Nanobody design against a bacterial thioesterase domain-containing protein

Target sequence: MDNVAGRGITKDTLMEALGIQVVELNEQRVVATMPVMEATRQPFGMLHGGASVALAETVASVGTFNLIDQANQRAVGLEINANHIRGKRDGIVTAVGIPLHKGRTTMVWDIKIMDENEKLICVSRCTMAIVNINRER

Starting nanobody, numbered sequentially like the target: EVQLQESGGGLVQAGGSLRLSCAASGSISRIFLMGWYRQAPGKQREVVAVIRSNGNAYYVDSVKGRFTISRDNAKNTVYLQMNSLKPEDTAVYYCNVKIVTPELKSEWGKGTLVTVSS

The predicted pose of the binder on its target:
């Protein structure tokens, strides 16, 4: 998203606030990173589960937008769920999103978030709605 | 099939400085994350500093202001400048890189020993 547009579109956004960076974006997958830092920690010093969910949704949103007609459509979050497997105190996590379903009006993504040792931090599934921006509803 | 060569460890007096290097070679597709980790005797390996391809760096609180991570993308090399060293910085320091491959694999160096004497 930030790399594709190239216009600082992440400024004053949740992506910027959480330090989310997309590092790979193609038809097969999306890869993004997020640091464990003050803005992404919960009160006991571990990575906040909600920050992991925000990373997962970002991956699905960016991935869906990359695969649709960007001139006439947008991707909007419809549903997300997550299971938090391991805590993390410091460092950076990596999310990998794979499309499970690429439909006309929805896409479903599988997202795994891992530490530097490929240990699972969080697993998530996210459904994105594809909406037309040139039509009133 | 990425090889990591660490260097720069050694024995240093408290208050001194060392610079660690880790050069990556081999079948390098694209390294998107590089970092330094350390393991003191009897302790778990911990992150020291990590740097993303865009130069953003993150540090554990105990080294902030004293250590600086940097990378030279042309040489696929990551550096750790360690200043104001303390005895509690004594550890084996490991380089880690993450590479854009189908498996998204991490590669670890063999480690370089840093000993800080009082």
């Amino acid at each position: 998203m930030d790399n594709v547009a190239g216009r600082g579109i992440t400024k004053d956004t949740l992506m910027e606030a959480l330090g989310i960076q997309v590092v790979e974006l193609n038809e097969q997958r999306v890869v993004a990173t997020m640091p464990v830092m003050e803005a992404t920690r919960q009160p006991f010093g571990m990575l906040h589960g909600g920050a992991s969910v925000a990373l997962a949704e970002t991956v699905a949103s960016v991935g869906t937008f990359n695969l649709i007609d960007q001139a006439n459509q947008r991707a909007v979050g419809l549903e997300i769920n997550a299971n938090h497997i391991r805590g993390k105190r410091d460092g950076i996590v990596t999310a990998v999103g794979i499309p499970l379903h690429k439909g006309r009006t929805t896409m479903v993504w599988d997202i795994k978030i891992m530490d530097e040792n490929e240990k699972l931090i969080c697993v998530s599934r996210c459904t994105m709605a594809i909406v037309n921006i040139n039509r009133e509803r | 099939e990425v090889q990591l060569q660490e260097s720069g460890g050694g024995l240093v007096q408290a208050g001194g400085s060392l610079r660690l290097s880790c050069a990556a070679s081999g079948s390098i597709s694209r390294i998107f994350l590089m970092g330094w980790y350390r393991q003191a005797p009897g302790k778990q390996r911990e992150v020291v500093a990590v740097i993303r391809s865009n130069g953003n760096a993150y540090y554990v609180d105990s080294v902030k202001g004293r250590f600086t991570i940097s990378r030279d993308n042309a040489k696929n090399t990551v550096y750790l400048q360690m200043n104001s060293l303390k005895p509690e910085d004594t550890a084996v320091y490991y380089c880690n890189v993450k590479i854009v491959t189908p498996e998204l694999k991490s590669e670890w160096g063999k480690g370089t020993l840093v000993t800080v004497s009082s």

All structures and binding outcomes here were computed predictions, not measurements.

1. Y58V with L104R appeared to leave predicted affinity lower than in the starting design. In the binder's CDR2, Y58 had rested against target P35 and I92, whereas valine met only G91. In CDR3, L104 had lain across target R29, V31 and V96, whereas arginine found no stable partner. Either loss of nonpolar contact could have been responsible.

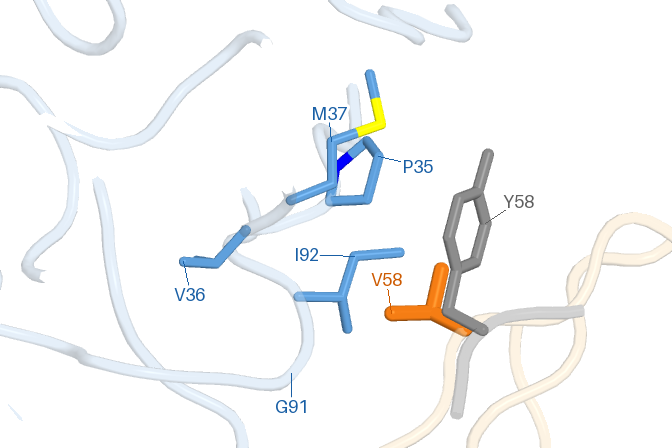
Y58V near target P35, G91 and I92, with the old side chain gray, the new one orange and target residues blue. Throughout, dashed lines are the polar contacts of just the one model drawn; the text goes by what most predictions agree on, which may be fewer bonds.

2. For the P102W variant, predicted affinity declined sharply. The backbone of P102, in CDR3, had hydrogen-bonded to target R29, but with tryptophan the binder could not be placed reliably. Proline restricts backbone rotation, so it may have held the loop in a shape suited to that bond.

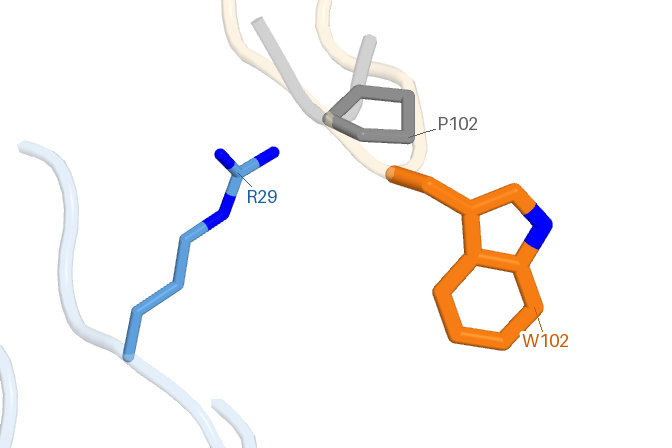
P102W beside target R29.

3. With F32R, binding was expected to fall far below that of the best design so far. The CDR1 ring had covered target V23, T33 and T94, and no dependable complex emerged without it. A flexible, charged side chain probably suited this uncharged patch poorly.

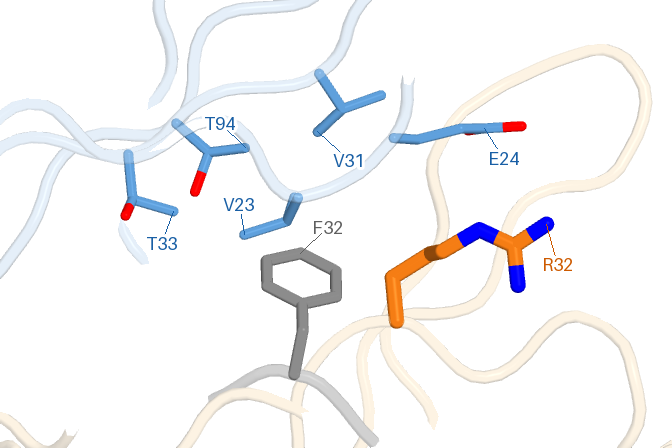
F32R near target V23, T33 and T94.

4. L104Y seemed to lower predicted affinity. Tyrosine left the leucine's site on target R29, V31 and V96, hydrogen-bonding to T94 and touching M114 and E118 instead. Binder K98 also lost its salt bridge to target E118, and binder D61 came near the like-charged target E38. The new hydrogen bond evidently did not repay these changes.

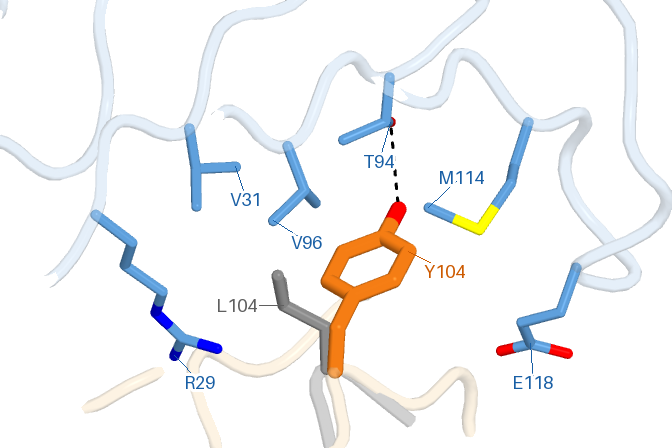
L104Y among target R29, V31, T94, V96, M114 and E118.

5. For Y58F, computed affinity held steady. Phenylalanine kept the tyrosine's contacts with target P35 and I92, suggesting that the hydroxyl added little. Binder S106 lost a hydrogen bond to target E118 at no clear cost. The starting design remained the best so far.

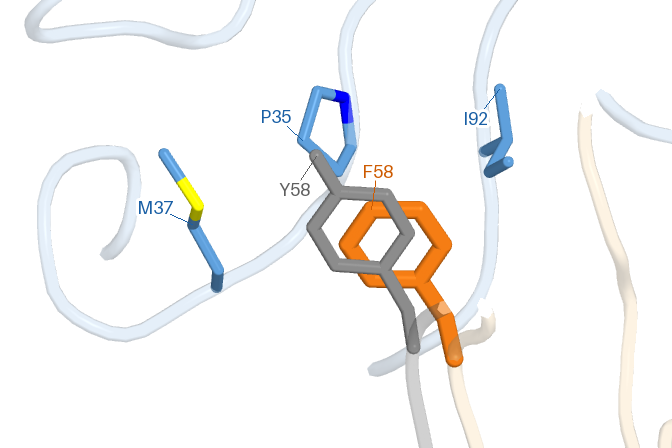
Y58F beside target P35 and I92.

6. Once L33F and P102E were introduced, binding was expected to decrease steeply. L33, in CDR1, had touched target I92, and P102 had bonded to target R29, but the variant had no trustworthy placement. Losing proline may have sufficed, as in variant 2, so the effect of L33F remained unknown.

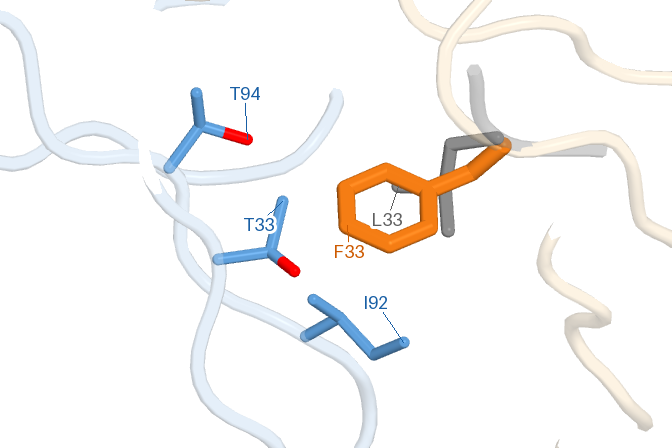
L33F near target T33, I92 and T94, with the variant overlaid on the earlier design's pose.

7. Y58M with V100L appeared to raise predicted affinity. Methionine preserved the contacts with target P35 and I92. In CDR3, V100 had touched only target E24, while the longer leucine also reached V31, plausibly burying more nonpolar surface. Both mutations were carried forward, although this comparison could not separate them.

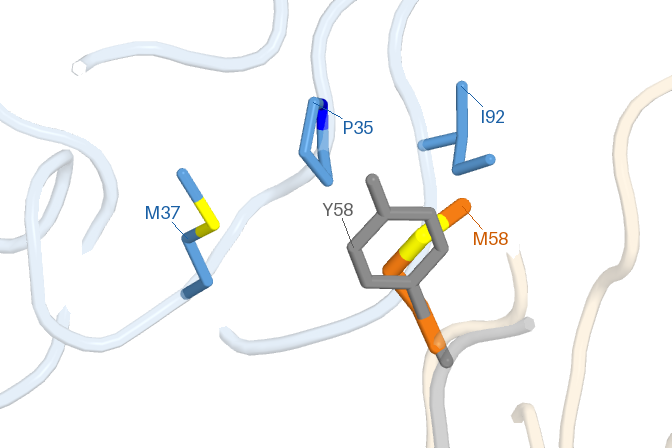
Y58M beside target P35 and I92.

8. For the variant combining V50Y, M58I and E103L, modelled affinity declined. At position 50 in CDR2, tyrosine kept the valine's contact with target I92 and added E116, while I58 still met target P35 and I92. E103 had only grazed target E118, and leucine there had no lasting partner. These contacts did not explain the decline.

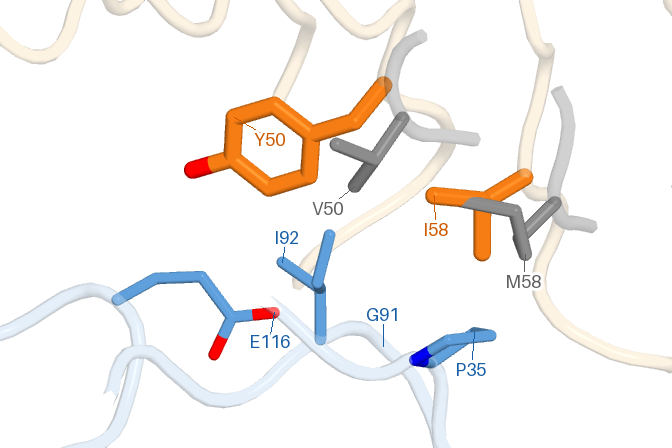
M58I and V50Y near target P35, G91, I92 and E116.

9. With F32I and P102A, binding was expected to drop far below the best design so far. No reliable complex remained to replace the ring's contacts with target V23, T33 and T94 or the proline's bond to R29. Each position had already proved sensitive alone, so neither mutation could be singled out.

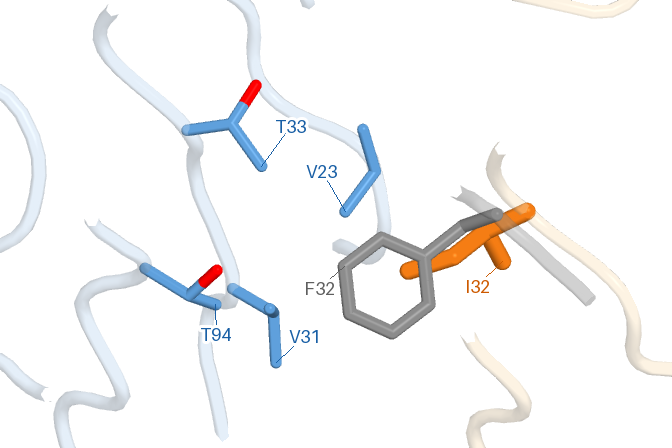
F32I near target V23, V31, T33 and T94.

10. M58Y seemed to leave predicted affinity higher, and it was kept. Both side chains lay against target P35 and I92, but the flat, rigid ring perhaps fitted them better. Binder N54 also gained contact with target Q21. This design differed from the start only by V100L, which identified that leucine as the source of the gain in variant 7.

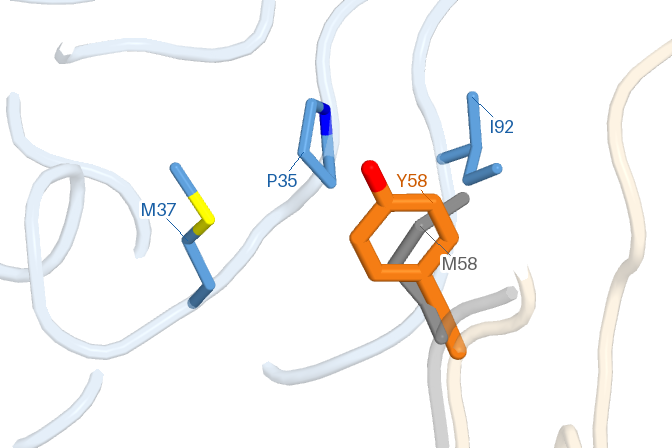
M58Y beside target P35 and I92.

11. For F32T, computed affinity fell sharply, and the binder again lacked a dependable position. Threonine was probably too small to cover target V23, T33 and T94 as phenylalanine had. Together with the arginine result, this suggested a need for a broad nonpolar face.

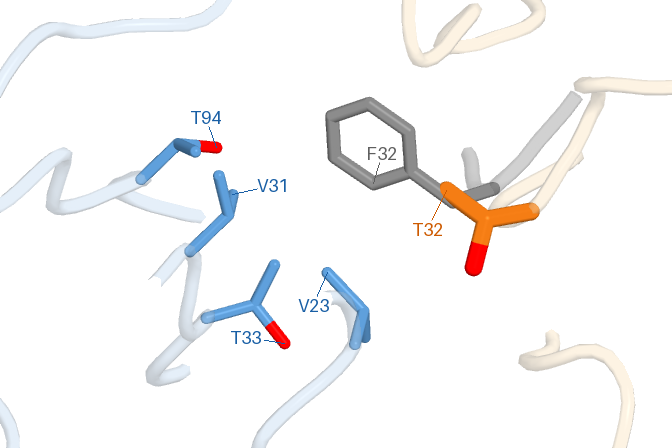
F32T near target V23, V31, T33 and T94.

12. Once N54D, T101G and L104I were combined, binding was expected to increase over the best design so far. D54, in CDR2, retained contact with target Q21. G101 kept the threonine's hydrogen bond to target R29, which needed only the backbone. I104 touched target R29 as well as V31 and V96, where leucine in the preceding best design had met only the valines. Binder K98 gained a hydrogen bond to the backbone of target D115. All three mutations were carried forward, with their separate contributions unresolved.

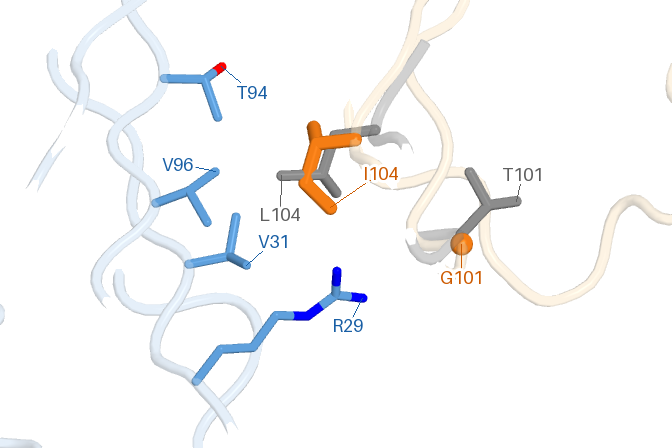
L104I and T101G near target R29, V31, T94 and V96.

13. V50N with I104D appeared to reduce predicted affinity. N50 kept the valine's contact with target I92 but lost G91. D104 formed a salt bridge with target R29 but gave up V31 and V96. Binder R30 lost its salt bridge to target E24, K98 its contact with target T94, and P102 its bond to target R29. The new charge pair was apparently a poor exchange, though V50N may have shared the cost.

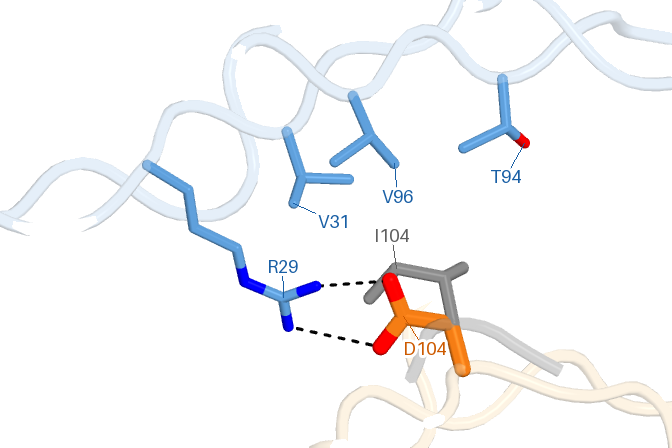
I104D near target R29, V31, T94 and V96.

14. For K98E with G101S, modelled affinity declined steeply, and no credible complex was obtained. K98, in CDR3, had touched target T94, bonded to the D115 backbone and paired with E118, while G101 had bonded to target R29. Reversing the charge beside an acidic target loop was the likelier cause, although it was not tested alone.

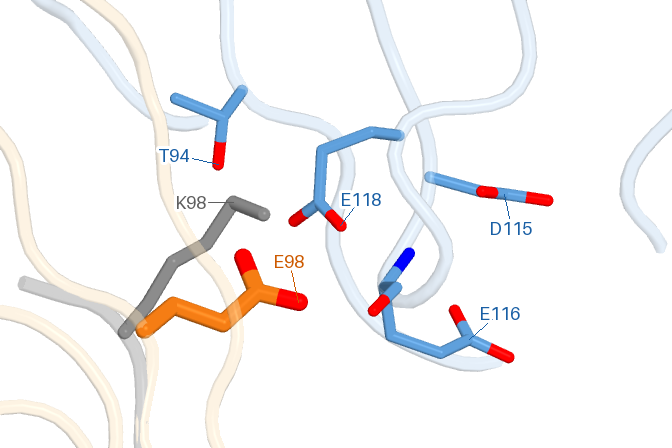
K98E near target T94, D115, E116 and E118, with the variant overlaid on the earlier design's pose.

15. With R52L and G101L, binding was expected to decrease relative to the best design so far. R52, in CDR2, had hydrogen-bonded to target Q21, T33 and the G19 backbone, and had leaned against I92. Leucine merely touched Q21 and T33. Since L101 kept the backbone bond to target R29, the missing arginine bonds offered the more plausible explanation.

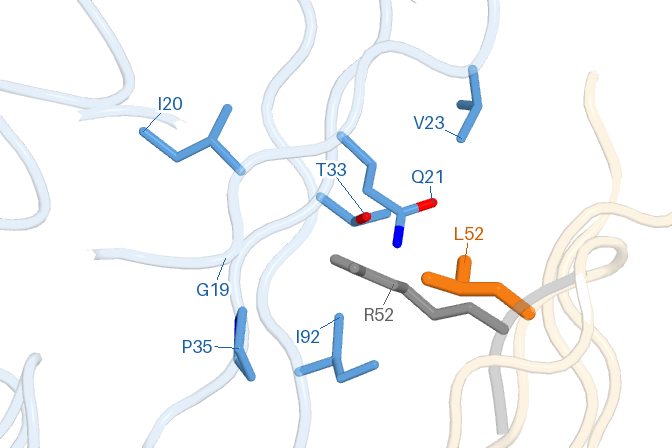
R52L near target G19, Q21, T33 and I92.

16. S53N, Y58I and I104L together seemed to leave predicted affinity about where it was. S53, in CDR2, had only brushed target Q21, and asparagine made no stable contact. I58 kept target P35 but lost I92, while L104 kept V31 and V96 but lost R29. Binder K98 lost its bond to target D115, and binder D54 gained one to target Q21, so gains and losses may have offset each other. These mutations were not kept.

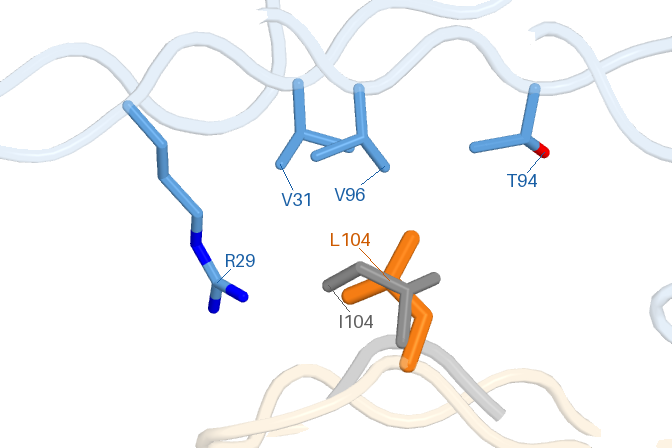
I104L near target R29, V31, T94 and V96.

The best design overall was variant 12, carrying N54D, V100L, T101G and L104I. It had a confidently modelled interface and was predicted to bind far better than the start.

Final sequence: EVQLQESGGGLVQAGGSLRLSCAASGSISRIFLMGWYRQAPGKQREVVAVIRSDGNAYYVDSVKGRFTISRDNAKNTVYLQMNSLKPEDTAVYYCNVKILGPEIKSEWGKGTLVTVSS

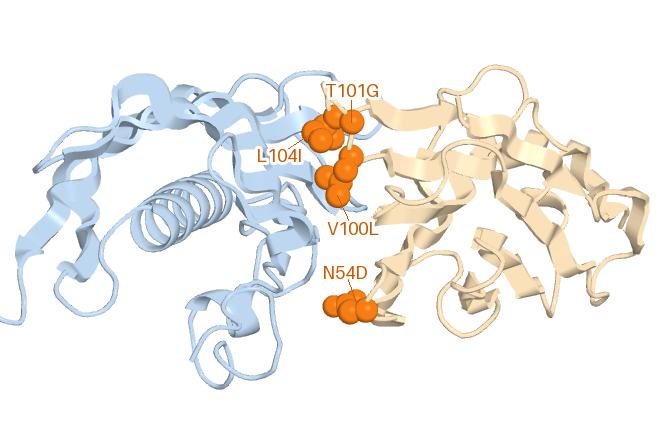
The final complex, with the target pale blue, the binder pale orange and side chains that differ from the start as orange spheres.

The predictions favored nonpolar side chains on the target's strands: F32 over target V23, T33 and T94, leucine at 100 reaching V31, and isoleucine or leucine at 104 on V31 and V96. At binder position 58, tyrosine or phenylalanine suited target P35 and I92, although isoleucine was tolerated in one combination.

Around these, the predictions favored R52 as a hydrogen-bond donor to target G19, Q21 and T33, a positive K98 facing target E118, and proline at 102. Position 101 bonded to target R29 through its backbone, with threonine or glycine alike.

The clearest things to avoid were replacing F32 or P102, which always brought a large predicted loss. Tyrosine at 104 was also disfavored. So were variants with a charge at 104, glutamate at 98 or leucine at 52, though these were seen only alongside other mutations.